The target was a cyclophilin-like domain-containing protein from Actinomycetes, possibly a single domain of the full protein.

Target sequence: MGTAIRFRNVHTFIDVTIDEDNPTVRSLIDQLPLTNLNFADNAGLEKLVRLPHKLTIAGSPASGIHPGDLICFTPWNSIAFWYDPAGYKPNKKLVHLGRYRATMTQLEQITAAPVTAEVLTA

Starting antibody Fv: VH: QVQLVQSGAEVKKPGASVKVSCKASGYTFTSHFLHWVRQAPGQGLEWMGRIYPGDGLTKYAPRLQDRVTMTRDTSTSTVYMELSSLRSEDTAVYYCARLVAISPHLPDVWGQGTTVTVSS VL: DVVMTQSPLSLPVTLGQPASISCKSSQSVENYLFGNLLNWFQQRPGQSPRRLIYKASNRDSGVPDRFSGSGSGTDFTLKISRVEAEDVGVYYCMQLRHFPRTFGQGTRLEIK

Binder residues carry the prefix H: for the heavy chain or L: for the light chain, and target residues have no prefix. Numbering is sequential along each chain. All structures and effects on binding came from computational models of the complex, and none was measured.

The site spanned strands bearing L45, E46, F73, W82 and L94, a loop from Y83 to Y88, and a helix bearing M104, T105 and E108. In the starting model, CDR-L1 lay against the strands, CDR-H3 met the loop, and CDR-H2 sat at the helix.

Candidate 1 changed R to P at position H:50 and L to M at position L:37. It was predicted to bind far more weakly than the start and was dropped. H:R50 in CDR-H2 had only grazed G44 and Y83, as L:L37 in CDR-L1 had grazed A43 and L45. The mutant could not be placed reliably on the target. Such light contacts explained little, although proline may have disturbed the backbone supporting CDR-H2.

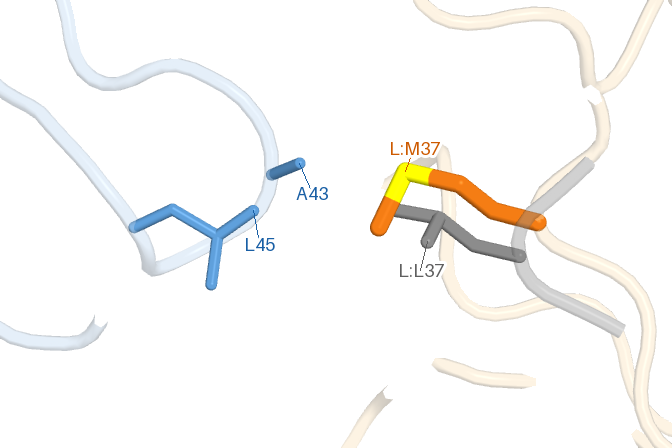
L to M at position L:37 near A43 and L45, with the old side chain gray, the new one orange and target residues blue. The close-ups each come from a single predicted structure, whose polar contacts are dashed; the text goes by what most predictions agree on, which may be fewer bonds.

Candidate 2 combined L to Q at position H:57, S to V at position H:103 and Y to V at position L:32. Predicted binding was much weaker, so the start remained the running best. H:L57 had rested on M104 and E108, while H:S103 had no consistent partner. L:Y32 had lain against N42, E46, F73 and W76 and hydrogen-bonded to E46. No dependable pose emerged. Valine lacks both the ring and the hydroxyl, a plausible cost that was not separated from the other mutations.

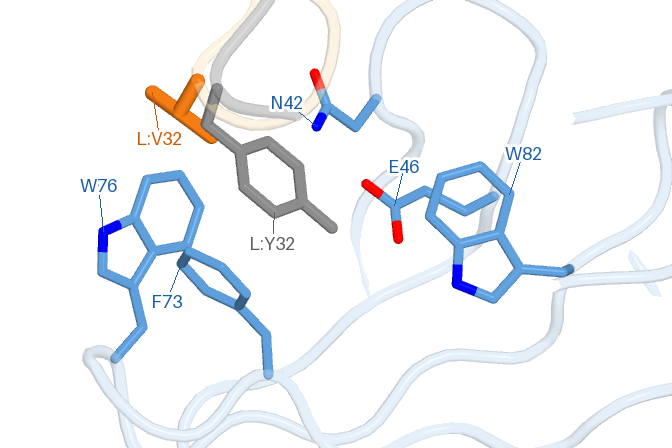
Y to V at position L:32, overlaid on the earlier pose, with N42, E46, F73, W76 and W82.

Candidate 3, with L to V at position H:106 and L to G at position L:37, was also expected to bind far more weakly than the start. H:L106 in CDR-H3 had leaned on P85, and L:L37 had only skimmed the target. The mutant's position was uncertain. Shortening both leucines may have removed support from the binding loops.

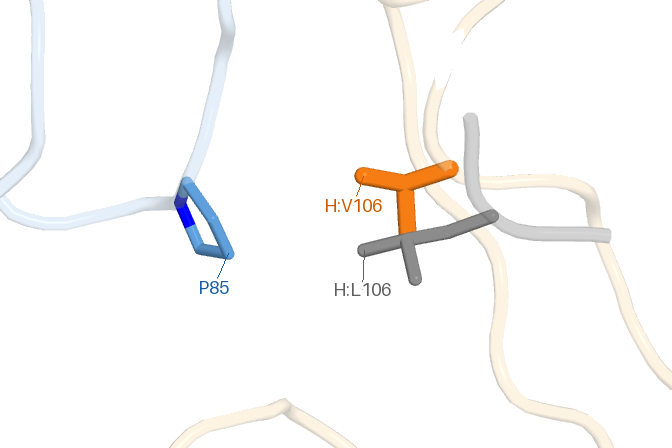
L to V at position H:106 beside P85.

Candidate 4 carried F to L at position H:33 and L to M at position L:33. Modelled binding fell far below that of the start. H:F33 in CDR-H1 had bridged Y83 and M104, and L:L33 had nestled against F73, W82 and L94. Both replacements were hydrophobic, yet no convincing complex formed, suggesting that shape mattered at one or both positions.

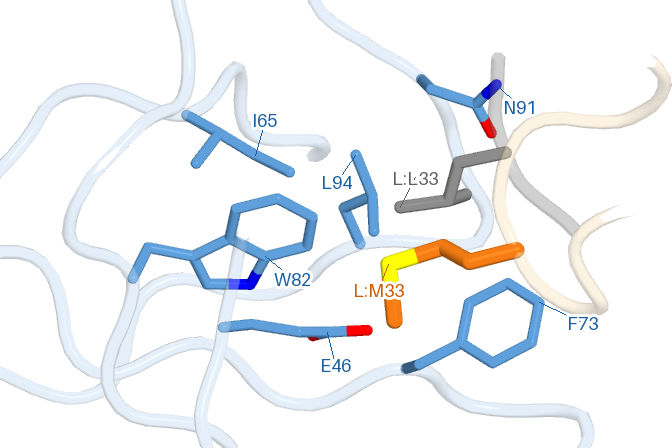
L to M at position L:33 among I65, F73, W82 and L94.

Candidate 5 introduced D to K at position H:55 and L to K at position H:57. It was predicted to bind much more weakly, and the start was kept. H:D55 had contacted T103 and M104, with hydrogen bonds to the backbone of M104 and T105 and to the T105 side chain. The mutant had no trustworthy pose. A carboxylate suits the exposed amides at the beginning of a helix, whereas lysine cannot accept their hydrogen bonds. Any attraction between H:K57 and E108 apparently did not compensate.

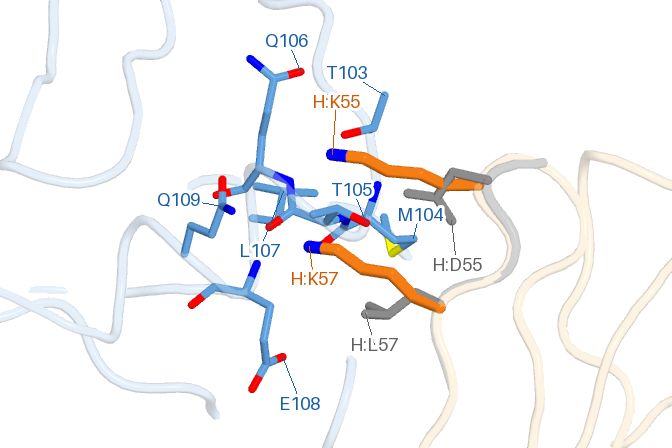
D to K at position H:55 and L to K at position H:57, overlaid on the earlier pose, with T103, M104, T105 and E108.

Candidate 6 changed P to E at position H:104 and L to I at position H:106, both in CDR-H3. Predicted to bind more tightly, it became the running best. H:P104 had made no lasting contact, whereas H:E104 brushed K89, perhaps with some charge attraction. The side chain at H:106 moved from P85 to A86, and H:H32 picked up P85, although L:L33 lost W82. The loop may have settled into a better fit, but neither mutation could be credited alone.

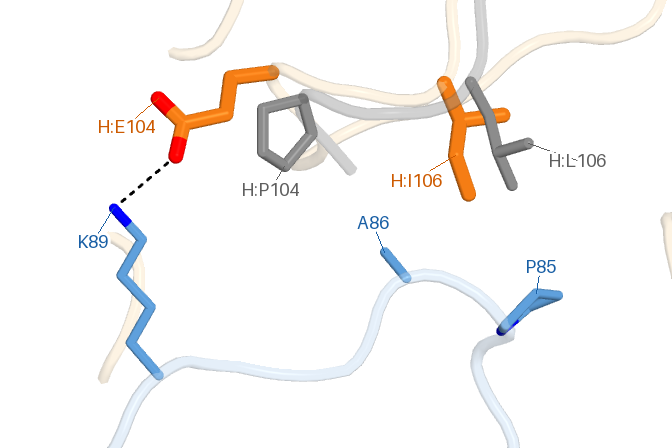
L to I at position H:106 and P to E at position H:104, with P85, A86 and K89.

Candidate 7 paired D to L at position H:55 with L to N at position H:57. Its computed binding was far weaker than that of candidate 6, and it was discarded. The original pair had held the region from T103 to E108, while the mutant could not be positioned with confidence. Leucine cannot reproduce the aspartate's hydrogen bonds, and asparagine probably offered M104 a poorer nonpolar surface.

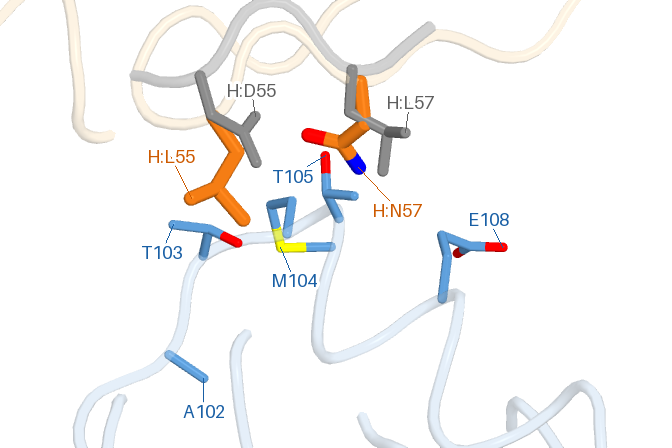
D to L at position H:55 and L to N at position H:57, overlaid on the earlier pose, with T103, M104, T105 and E108.

Candidate 8 made L to H at position H:57 and R to L at position L:101. It was expected to bind much more weakly than candidate 6. H:H57 still met M104 and E108, but L:L101 in CDR-L3 lost the arginine's hydrogen bond to the A43 backbone and found no steady partner. H:D55 also lost its bond to the T105 side chain, and H:I102 traded A86 for L45. The missing hydrogen bonds were a likely cause.

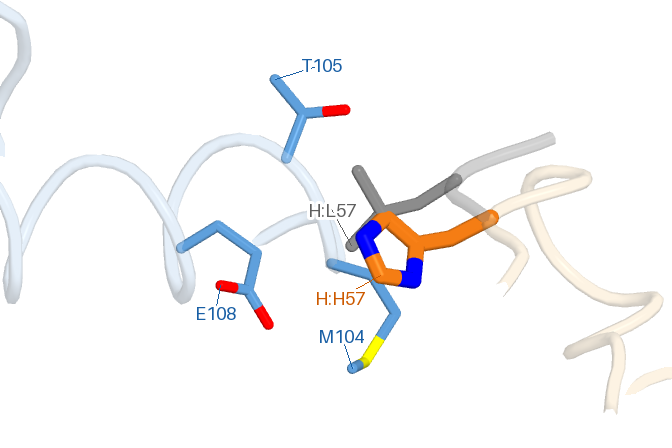
L to H at position H:57 beside M104, T105 and E108.

Candidate 9 altered CDR-L1 with Y to N at position L:32 and L to F at position L:33. The prediction was for far weaker binding, leaving candidate 6 in place. L:Y32 had contacted N42, L48, F73 and W76 as well as its hydrogen-bond partner E46, and L:L33 had met F73 and L94. No reliable arrangement was found for the mutant. A ring at the neighbouring position apparently could not stand in for the tyrosine, and may itself have crowded the site.

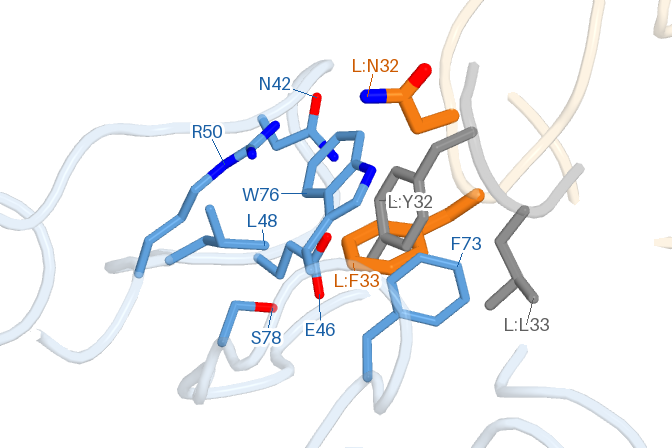
Y to N at position L:32 and L to F at position L:33, overlaid on the earlier pose, with N42, E46, L48, F73 and W76.

Candidate 10, with L to W at position H:57 and E to D at position H:104, was predicted to bind far more weakly and was set aside. The leucine had fitted against M104 and E108, and the glutamate had just reached K89. The new pose was unresolved, so crowding by tryptophan and the shorter reach of aspartate remained conjectures.

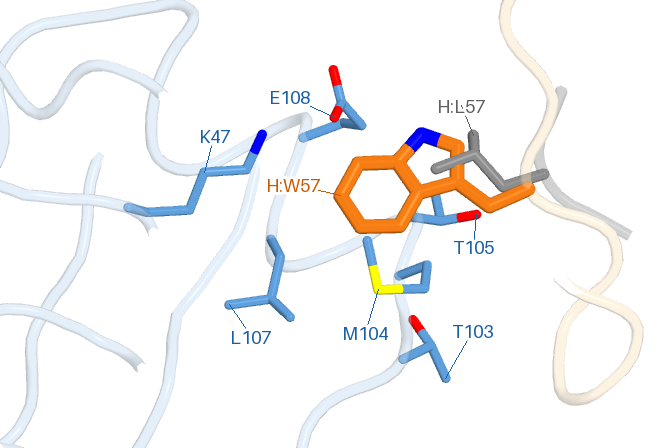
L to W at position H:57, overlaid on the earlier pose, with K47, M104, L107 and E108.

Candidate 11 brought I to V at position H:102 and R to Q at position L:97. Modelled binding was tighter, and it replaced candidate 6 as the running best. H:I102 had contacted W82 and A86, whereas the smaller valine sat on P85. L:Q97 grazed N42 and A43 just as the arginine had. L:L33 regained W82 and L:F34 added I65 and P85, while H:H32 left P85. Closer seating of CDR-L1 may have supplied the gain, through either mutation.

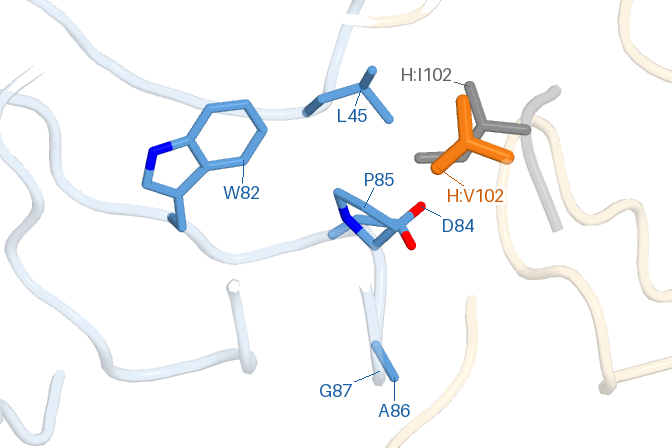
I to V at position H:102 with L45, W82, P85 and A86.

Candidate 12 combined Y to H at position H:52, V back to I at position H:102 and H to Q at position L:98. It was predicted to bind more tightly than candidate 11, and all three mutations were carried forward. H:H52 kept the tyrosine's contact with M104, H:I102 reached L45 and W82 in place of P85, and neither residue at L:98 engaged the target steadily. H:H32 recovered P85, H:I106 met A86, and L:N31 formed a hydrogen bond to N42. Packing was lost between L:Y32 and E46, L:L33 and W82, and L:F34 and I65. Since opposite swaps at H:102 both accompanied gains, the other mutations or the surrounding context probably mattered.

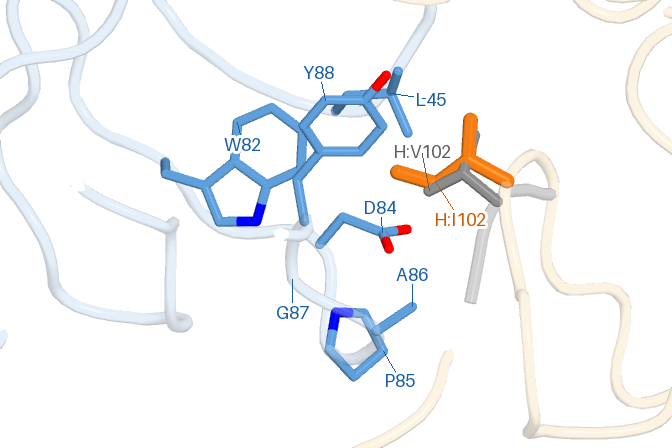
V to I at position H:102 with L45, W82, P85 and Y88.

Candidate 13 changed F to W at position H:33 and L to M at position L:96. Relative to candidate 12, much weaker binding was predicted. H:W33 retained M104 but lost Y83, while either residue at L:96 only brushed A43. The larger ring may have fitted poorly, though this modest change in contacts did not fully explain so large a drop.

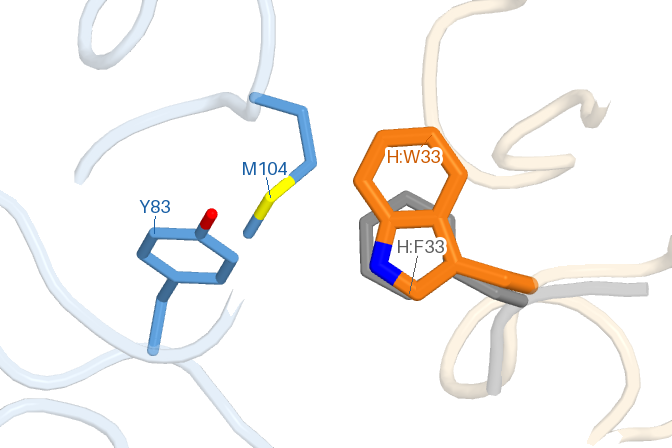
F to W at position H:33 beside Y83 and M104.

Candidate 14 carried L to V at position H:57, E to D at position H:104 and I to V at position H:106. It was expected to bind more weakly than the running best and was not kept. H:V57 added T105 to M104 and E108, H:V106 kept A86, and H:104 had no stable contact before or after. H:F33 gained D84, L:Y32 regained packing with E46, and H:I102 exchanged W82 for P85. Meanwhile H:H32 lost P85 and H:D55 lost T103. These mixed changes gave no clear explanation.

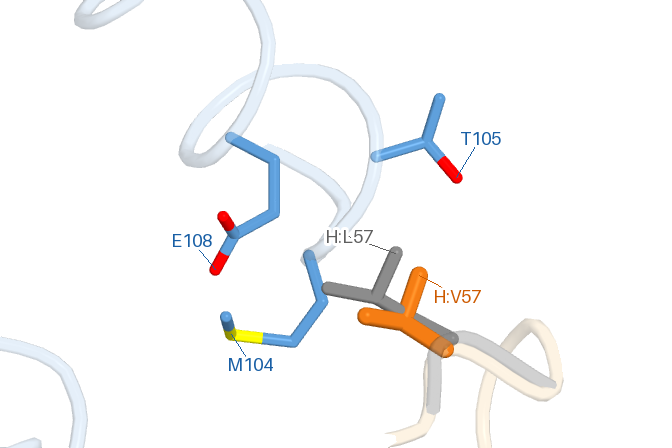
L to V at position H:57 beside M104, T105 and E108.

Candidate 12 was the best overall, with a confidently modelled interface and far tighter predicted binding than the start. Its net changes were H:H52, H:E104, H:I106, L:Q97 and L:Q98.

Final design: VH: QVQLVQSGAEVKKPGASVKVSCKASGYTFTSHFLHWVRQAPGQGLEWMGRIHPGDGLTKYAPRLQDRVTMTRDTSTSTVYMELSSLRSEDTAVYYCARLVAISEHIPDVWGQGTTVTVSS VL: DVVMTQSPLSLPVTLGQPASISCKSSQSVENYLFGNLLNWFQQRPGQSPRRLIYKASNRDSGVPDRFSGSGSGTDFTLKISRVEAEDVGVYYCMQLQQFPRTFGQGTRLEIK

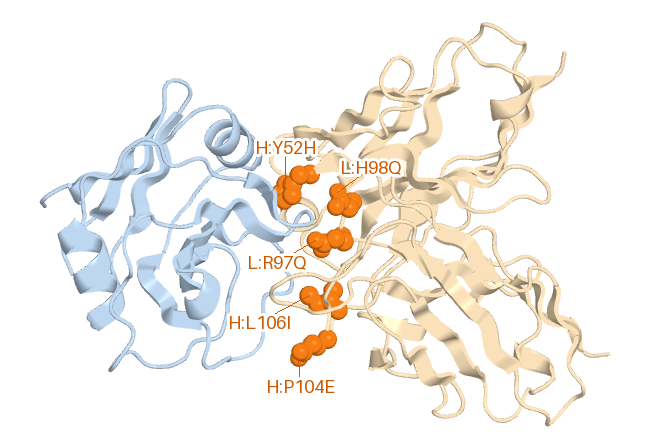
The whole final complex, with the target pale blue, the binder pale orange and side chains that differ from the start as orange spheres.

Overall, the predictions favored hydrophobic packing secured by hydrogen bonds. At the helix, this meant an acceptor like H:D55, a medium nonpolar side chain like H:L57, a ring at H:52, and H:F33 spanning Y83 and M104. Across the strands, it meant L:Y32 bonding to E46, with hydrophobic L:L33 and L:F34 covering F73, L94, L45 and W82. L:R101 and L:N31 supplied polar partners for the A43 backbone and N42, and branched aliphatic residues suited H:102 and H:106.

Predicted gains came with changes in CDR-H3, in CDR-L3 and at H:52 that left the main anchors in place. The models argued against replacing H:D55, H:L57, L:Y32, L:L33 or L:R101, resizing H:F33, or disturbing H:R50 and L:L37. Every candidate carried several mutations, so each of these single-position preferences remained an inference.